An aspartate sits in a loop at the middle of this site on a DUF551 domain-containing protein from Pseudomonas, among other aspartates, several arginines and a few aromatic and aliphatic side chains. The binder is an antibody Fv. All structures and binding effects described here are computed, and none has been measured.

Target: MSDWIKCSERLPPIRQHVLAYRLGRKTNDGPFFAMTCGNEHRPWRYIDGDRCDITPTHWQPLPSPPTE

Starting binder: VH: QVQLVQSGAEVKKPGASVKVSCKASGYSFLLFGIHWVRQAPGQGLEWMGRIQYGLGITKYAPRLQDRVTMTRDTSTSTVYMELSSLRSEDTAVYYCARLILLTPRLMSVWGQGTTVTVSS VL: DVVMTQSPLSLPVTLGQPASISCKSSQSLVDSDGDNYLNWFQQRPGQSPRRLIYKGSDRDSGVPDRFSGSGSGTDFTLKISRVEAEDVGVYYCMQSEETPYTFGQGTRLEIK

A model of the two together, with the target as the first chain:
Amino acid sequence: MSDWIKCSERLPPIRQHVLAYRLGRKTNDGPFFAMTCGNEHRPWRYIDGDRCDITPTHWQPLPSPPTE
Amino acid sequence: QVQLVQSGAEVKKPGASVKVSCKASGYSFLLFGIHWVRQAPGQGLEWMGRIQYGLGITKYAPRLQDRVTMTRDTSTSTVYMELSSLRSEDTAVYYCARLILLTPRLMSVWGQGTTVTVSS
Amino acid sequence: DVVMTQSPLSLPVTLGQPASISCKSSQSLVDSDGDNYLNWFQQRPGQSPRRLIYKGSDRDSGVPDRFSGSGSGTDFTLKISRVEAEDVGVYYCMQSEETPYTFGQGTRLEIK
Repeated sequence: MSDWIKCSERLPPIRQHVLAYRLGRKTNDGPFFAMTCGNEHRPWRYIDGDRCDITPTHWQPLPSPPTE
Repeated sequence: QVQLVQSGAEVKKPGASVKVSCKASGYSFLLFGIHWVRQAPGQGLEWMGRIQYGLGITKYAPRLQDRVTMTRDTSTSTVYMELSSLRSEDTAVYYCARLILLTPRLMSVWGQGTTVTVSS
Repeated sequence: DVVMTQSPLSLPVTLGQPASISCKSSQSLVDSDGDNYLNWFQQRPGQSPRRLIYKGSDRDSGVPDRFSGSGSGTDFTLKISRVEAEDVGVYYCMQSEETPYTFGQGTRLEIK
């Protein structure tokens, strides 16, 4: 099991594609592919470059590509 | 190749609703948003909103948010745009498009357009 | 909403001559990573729009090199180095920095 990283602790490197998740009090969203960009107030975008509608609470790196 | 094929022209009366379909074919469809853009006769382009196909999460232009609904059917690779409480100023060509892409490796693609005419 | 202002709105051009279209935004379209969220589209008569330029200056696949985009922040320019008959149509800039995404009014290019 990969560990989720809290967005409150650190964000991924800019433009790194990651798996994101929003863990809410009553509802959740995800997992979904996303990245951060250079906007300090609204850093999250979907990997196509469109603005995220939801703010992730957690993320994790994508796994390494398979070798076999 | 990636293609977006839309449903045919519609003629509606004021107060009615219209639902336009946009069927996608090709690879990588599930990871990208499908946007809707309309163009009134002789006018420019207006962004209506988009649906992120994989999540089904939507964002609508504020001017239309109380009348527009976008949905998808993953089993048929189809997105839908429904506009309710139609008015004569909603007469336009409606396009679906893979509008936002940050790479030339994936083609930006527009549907052929669907003419919606609202007349009394 | 980000307001996009194009000029000129009508652009008659002699075949083989250059053309230039200006697009100005009411707020900066560049993020701190240096990318401009500005796109150019071409709509030929009777056709759907197609993308020409993204990120302010990057040509899309299959777009002839006579089309170039330049500018940053709030001021952007689309240039056609030598206008051909097939270039007749309406050109739109569009910002993709902030929802709702917004288009310029369009520039109608015609051969005189």

The prefixes H: and L: mark the binder's heavy and light chains, each numbered sequentially. Unprefixed residues, such as that aspartate, Asp50, belong to the target. Each design is compared with the working design, the best so far.

### Design 1: H:Arg50

Threonine goes in place of H:Arg50, which lies against Asp50, forms salt bridges with Asp50 and Asp53, and hydrogen bonds to the Arg51 backbone. By prediction, this variant should bind far less tightly, and it is dropped. Its pose is uncertain, but a short, neutral threonine presumably cannot replace a long cation serving two carboxylates.

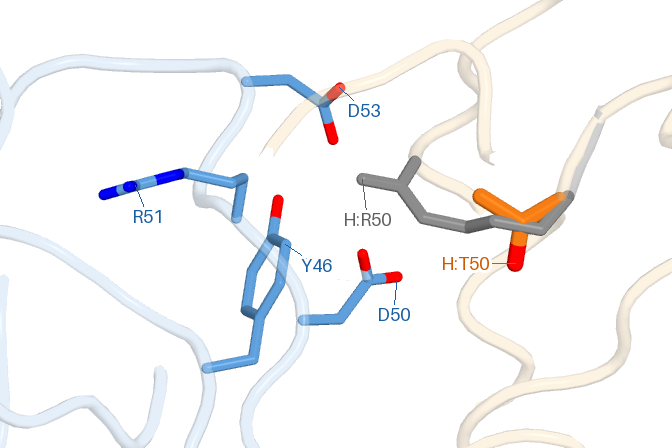
Threonine (orange) in place of H:Arg50 (gray), overlaid on the earlier pose, with target Tyr46, Asp50, Arg51 and Asp53 in blue. Here and below, any dashes link polar atoms that lie close in one sampled model; the discussion ignores those that don't recur across predictions.

### Design 2: H:Gly33 and L:Tyr101

Arginine stands in place of H:Gly33, whose backbone bonds to Asp48, and threonine in place of L:Tyr101, which touches Asp50 and hydrogen bonds to it and the Arg51 backbone. It would seem that the pair leaves predicted affinity lower, so neither stays. No reliable pose emerges. Arginine may crowd the backbone's approach to Asp48, though the mutations cannot be separated.

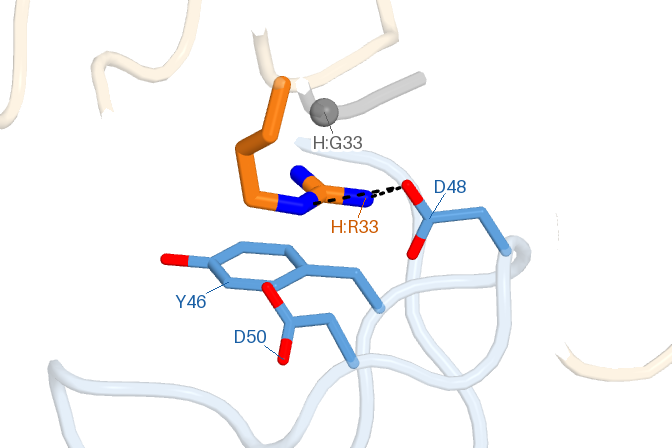
Arginine in place of H:Gly33, with Tyr46, Asp48 and Asp50.

### Design 3: L:Tyr37

Glutamine goes in place of L:Tyr37, which rests against Arg45. The computed binding verdict is worse, and tyrosine stays. Glutamine finds no lasting partner. L:Asp33 gains contact with Cys37, but the salt bridge from L:Glu97 to Arg45 and hydrogen bonds to Gly38 and Asp50 disappear. The tyrosine probably helps position Arg45.

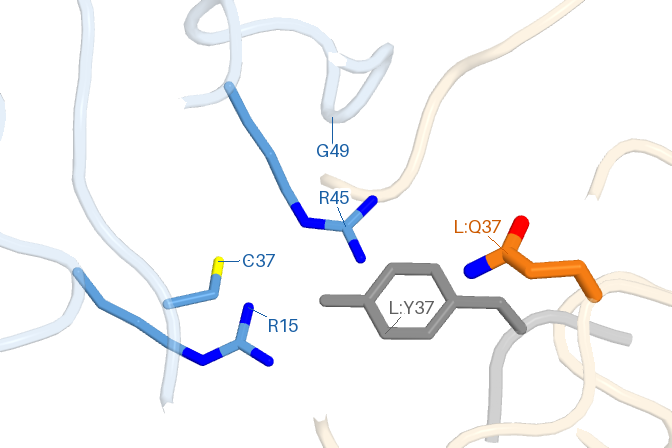
Glutamine in place of L:Tyr37, with Arg15, Cys37, Arg45 and Gly49.

### Design 4: L:Tyr37 and L:Glu97

Phenylalanine in place of L:Tyr37, beside Arg45, accompanies lysine in place of L:Glu97, which pairs with Arg45 and Arg51. This variant is expected to bind less tightly and is set aside. The ring touches Arg45 and Cys37, while lysine bonds to both arginines only through its backbone. Salt bridges from L:Asp31 to Arg45 and L:Glu98 to Arg42 also vanish. The missing hydroxyl, the lysine or both could be responsible.

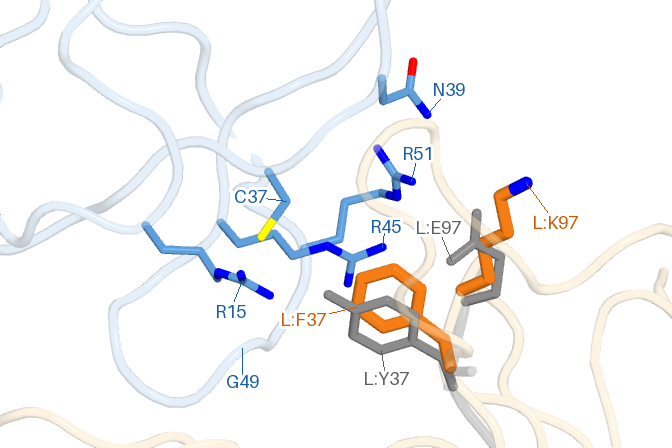
Phenylalanine in place of L:Tyr37 and lysine in place of L:Glu97, with Cys37, Arg45 and Arg51.

### Design 5: H:Phe32

Asparagine goes in place of H:Phe32, which leans on Asp48. This seems to leave modelled affinity about where it was, and phenylalanine stays. Asparagine only grazes Asp48, but H:Leu101 gains a backbone bond there and takes over its neighbours' contacts with Gly49 and Asp50. That adjustment may offset the lost ring.

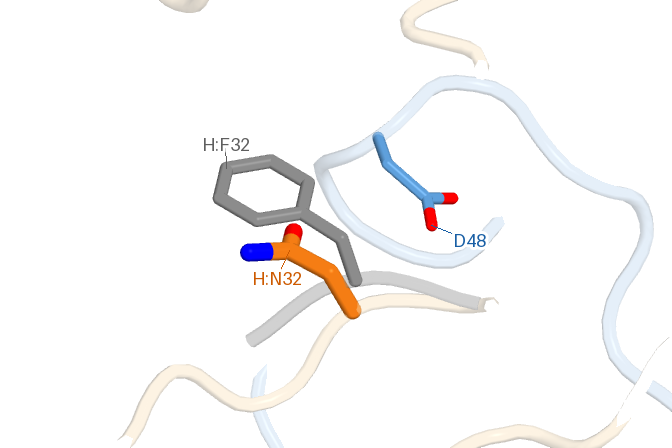
Asparagine in place of H:Phe32, with Asp48.

### Design 6: H:Gln52 and L:Tyr37

Isoleucine stands in place of both H:Gln52, which touches Tyr46 and hydrogen bonds to Asp48 and Asp50, and L:Tyr37, the partner of Arg45. The predicted verdict is weaker binding, so both are dropped. H:Ile52 keeps only Tyr46, and L:Ile37 has no stable contact. Given design 3, losing the tyrosine plausibly contributes.

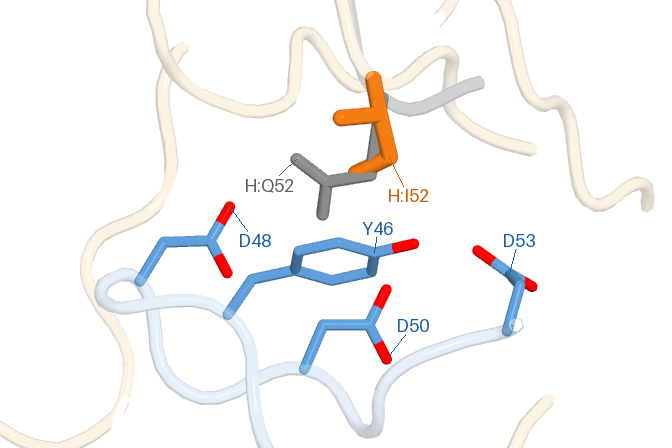
Isoleucine in place of H:Gln52, with Tyr46, Asp48 and Asp50.

### Design 7: L:Glu97

Arginine in place of L:Glu97 reverses the charge facing Arg45 and Arg51. As modelled, the variant should bind about as well as the working design, which keeps glutamate. Both salt bridges go, but the backbone bonds to both arginines. These bridges therefore look dispensable, and charge reversal alone is unlikely to explain design 4.

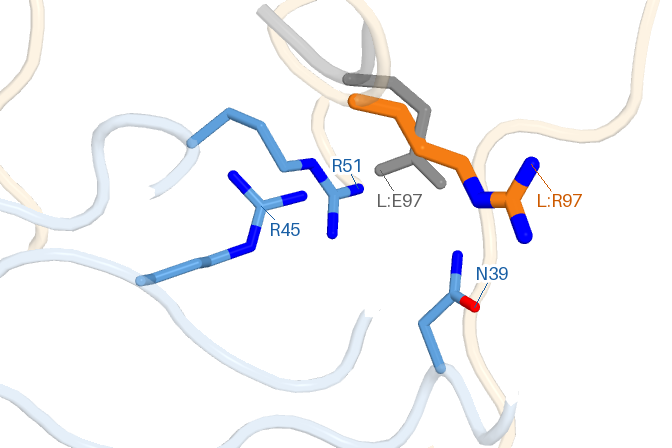
Arginine in place of L:Glu97, with Asn39, Arg45 and Arg51.

### Design 8: H:Leu55

Isoleucine goes in place of H:Leu55, which sits against the target's Phe32. It would seem that this leaves computed affinity higher, and it becomes the working design. Isoleucine touches the same ring, while L:Tyr101 stops pressing on Asp50. Branching nearer the backbone may fit better, but the contacts do not explain the gain.

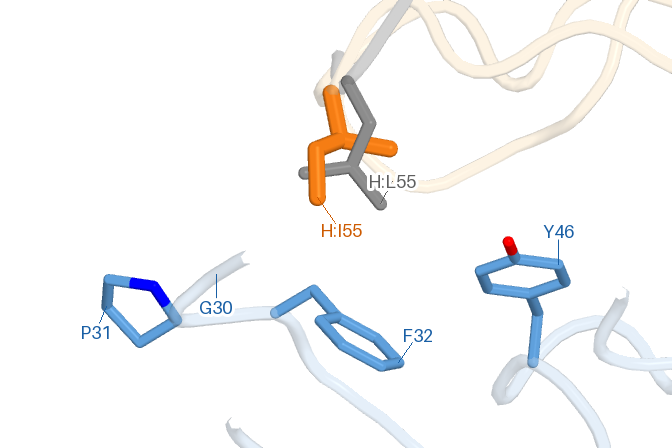
Isoleucine in place of H:Leu55, with target Pro31, Phe32 and Tyr46.

### Design 9: L:Ser96 and L:Thr99

Aspartate goes in place of L:Ser96, which just brushes Arg45, and tyrosine in place of L:Thr99, which scarcely reaches Arg51. The modelled binding verdict is worse, and neither is kept. The aspartate's backbone bonds to Arg45. The tyrosine bonds to Asp50 and the Arg51 backbone and lies against Arg51 and Asp53. However, H:Arg50 loses its own bond to Arg51, so the added contacts may compete with existing ones.

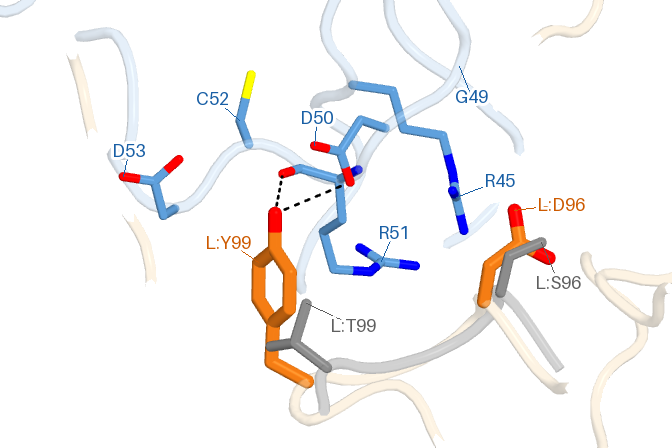
Aspartate in place of L:Ser96 and tyrosine in place of L:Thr99, with Arg45, Asp50, Arg51 and Asp53.

### Design 10: H:Gly33 and H:Arg50

Tyrosine stands in place of H:Gly33, the backbone partner of Asp48, and serine in place of H:Arg50, which bridges Asp50 and Asp53. The variant is predicted to bind far less tightly and is discarded. It cannot be placed with confidence. Design 1 suggests that losing arginine could suffice, though tyrosine's bulk may add to the cost.

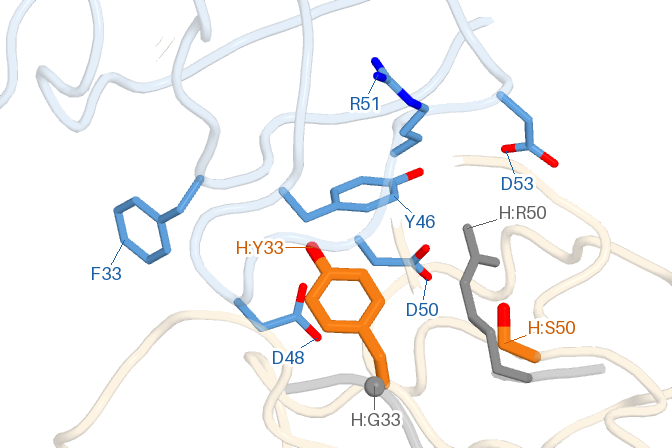
Tyrosine in place of H:Gly33 and serine in place of H:Arg50, with Asp48, Asp50 and Asp53.

### Design 11: H:Leu102

Histidine goes in place of H:Leu102, which touches Gly49 and shares a backbone hydrogen bond with Asp48. Predicted affinity seems to stay about where it was, and leucine remains. Histidine instead lies against Arg15 and hydrogen bonds to it, while H:Leu101 takes up Asp48, Gly49 and Asp50. As in design 5, this loop appears able to trade contacts evenly.

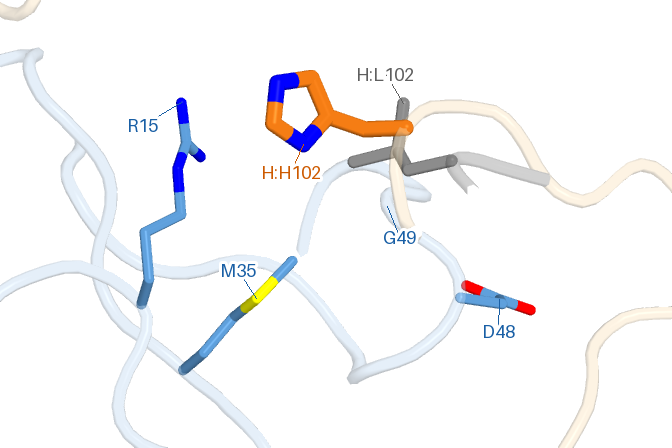
Histidine in place of H:Leu102, with Arg15, Asp48 and Gly49.

### Design 12: H:Gln52

Asparagine in place of H:Gln52 shortens the side chain that meets Tyr46, Asp48 and Asp50. The computed binding verdict is steady, and glutamine stays. Asparagine keeps Tyr46 but bonds to neither aspartate. H:His35 now hydrogen bonds to Asp50 and L:Tyr101 rests on it again, perhaps compensating.

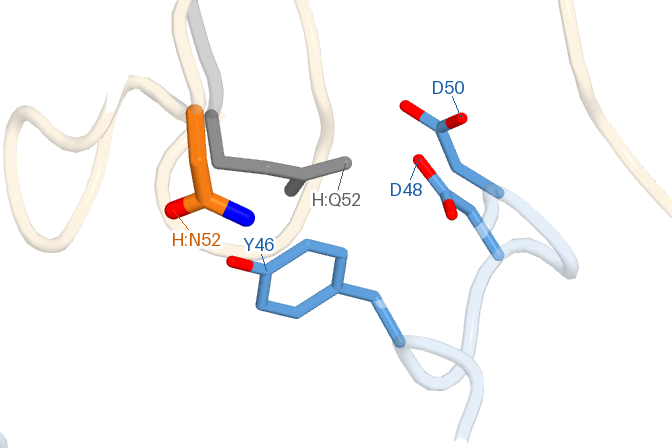
Asparagine in place of H:Gln52, with Tyr46, Asp48 and Asp50.

### Design 13: H:Tyr53 and H:Ile55

Valine goes in place of both H:Tyr53, which has no persistent target contact, and H:Ile55, which touches target Phe32. By prediction, this variant should bind more tightly, and both mutations enter the working design. H:Val55 keeps Phe32, H:Val53 still lacks a steady partner, and H:Lys59 gains contact with Asp53. Smaller side chains may let the loop settle, but neither mutation can be credited alone.

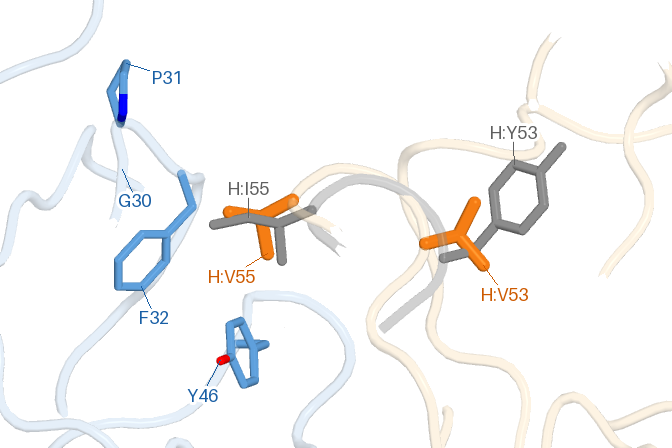
Valine in place of H:Tyr53 and H:Ile55, with target Pro31, Phe32 and Tyr46.

### Design 14: L:Tyr101

Phenylalanine stands in place of L:Tyr101, which touches Arg51 and hydrogen bonds to its backbone and to Asp50. It would seem that this leaves predicted affinity higher, and it is carried forward. The ring only skims Asp50, and H:Arg50 keeps its salt bridges while losing its other contacts. H:Phe32 moves from Asp48 to Ile47, H:Val55 reaches Tyr46, and H:Ile57 meets Asp53. Burying a hydroxyl costs it bonds to water, so removing it may sacrifice little while allowing better packing elsewhere.

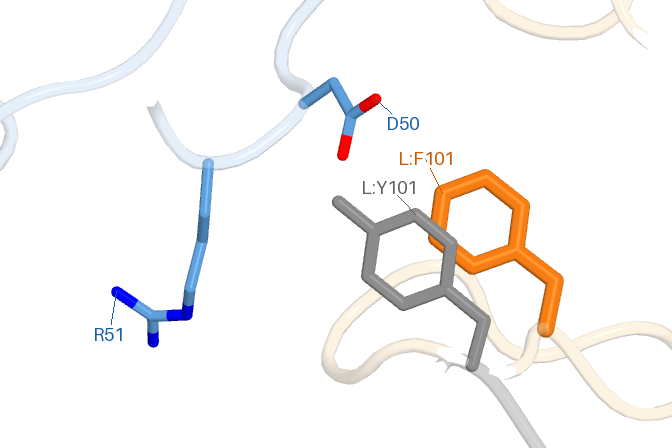
Phenylalanine in place of L:Tyr101, with Asp50 and Arg51.

### Design 15: L:Asp31

Phenylalanine goes in place of L:Asp31, which hydrogen bonds to Asn39 and forms salt bridges with Arg45 and Arg51. The predicted binding verdict is worse, so aspartate stays. The ring contacts Cys37, Glu40 and both arginines, and L:Asp33 gains a salt bridge with Arg15. These apparently cannot replace a carboxylate shared by two positive charges.

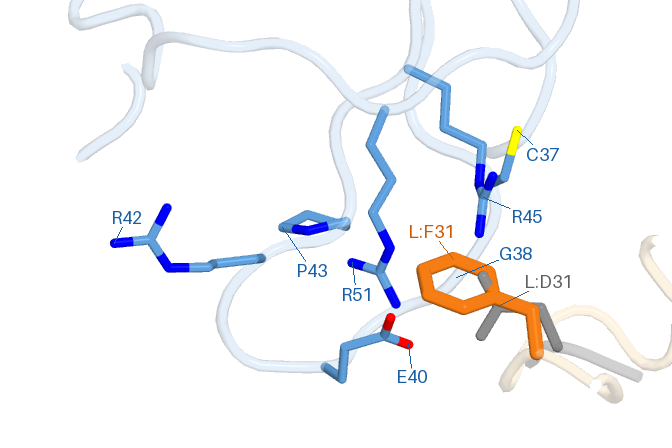
Phenylalanine in place of L:Asp31, with Cys37, Glu40, Arg45 and Arg51.

### What the predictions favor

Design 14 ranks best overall and is predicted to bind far better than the start, with a confidently modelled interface. It carries valine in place of both H:Tyr53 and H:Leu55, and phenylalanine in place of L:Tyr101.

Final binder: VH: QVQLVQSGAEVKKPGASVKVSCKASGYSFLLFGIHWVRQAPGQGLEWMGRIQVGVGITKYAPRLQDRVTMTRDTSTSTVYMELSSLRSEDTAVYYCARLILLTPRLMSVWGQGTTVTVSS VL: DVVMTQSPLSLPVTLGQPASISCKSSQSLVDSDGDNYLNWFQQRPGQSPRRLIYKGSDRDSGVPDRFSGSGSGTDFTLKISRVEAEDVGVYYCMQSEETPFTFGQGTRLEIK

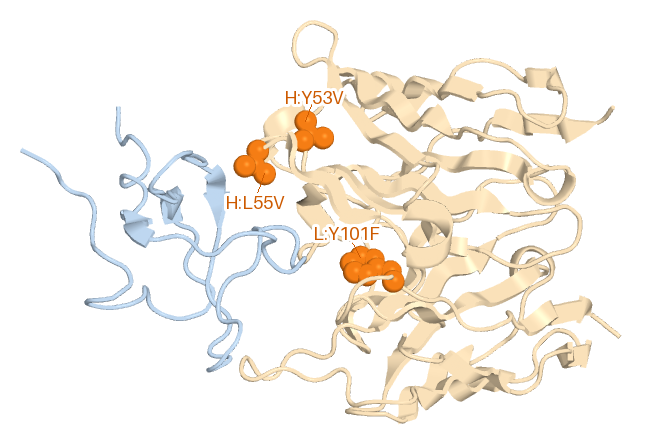
The final complex, with the target pale blue, the binder pale orange and side chains that differ from the start as orange spheres.

The predictions favor matching charges at particular positions: arginine at H:50 for Asp50 and Asp53, and aspartate at L:31 for Arg45 and Arg51. They also favor tyrosine at L:37 against Arg45, since every design replacing it fares worse. Glycine at H:33 offers its backbone to Asp48, and bulk there looks risky, although it is only tried alongside other mutations. L:Asp35 and L:Glu98 pair with Arg15 and Arg42, but their importance is untested.

Around these polar contacts, the preference is for a compact, branched hydrophobic residue at H:55 against target Phe32 and Tyr46, and for phenylalanine over tyrosine at L:101. Positions H:32, H:52, H:102 and L:97 each tolerate a substitution without predicted gain. Avoid shortening H:Arg50, exchanging the L:Asp31 charge for a ring, or adding aspartate at L:96 together with tyrosine at L:99, where more contacts come with weaker predicted binding.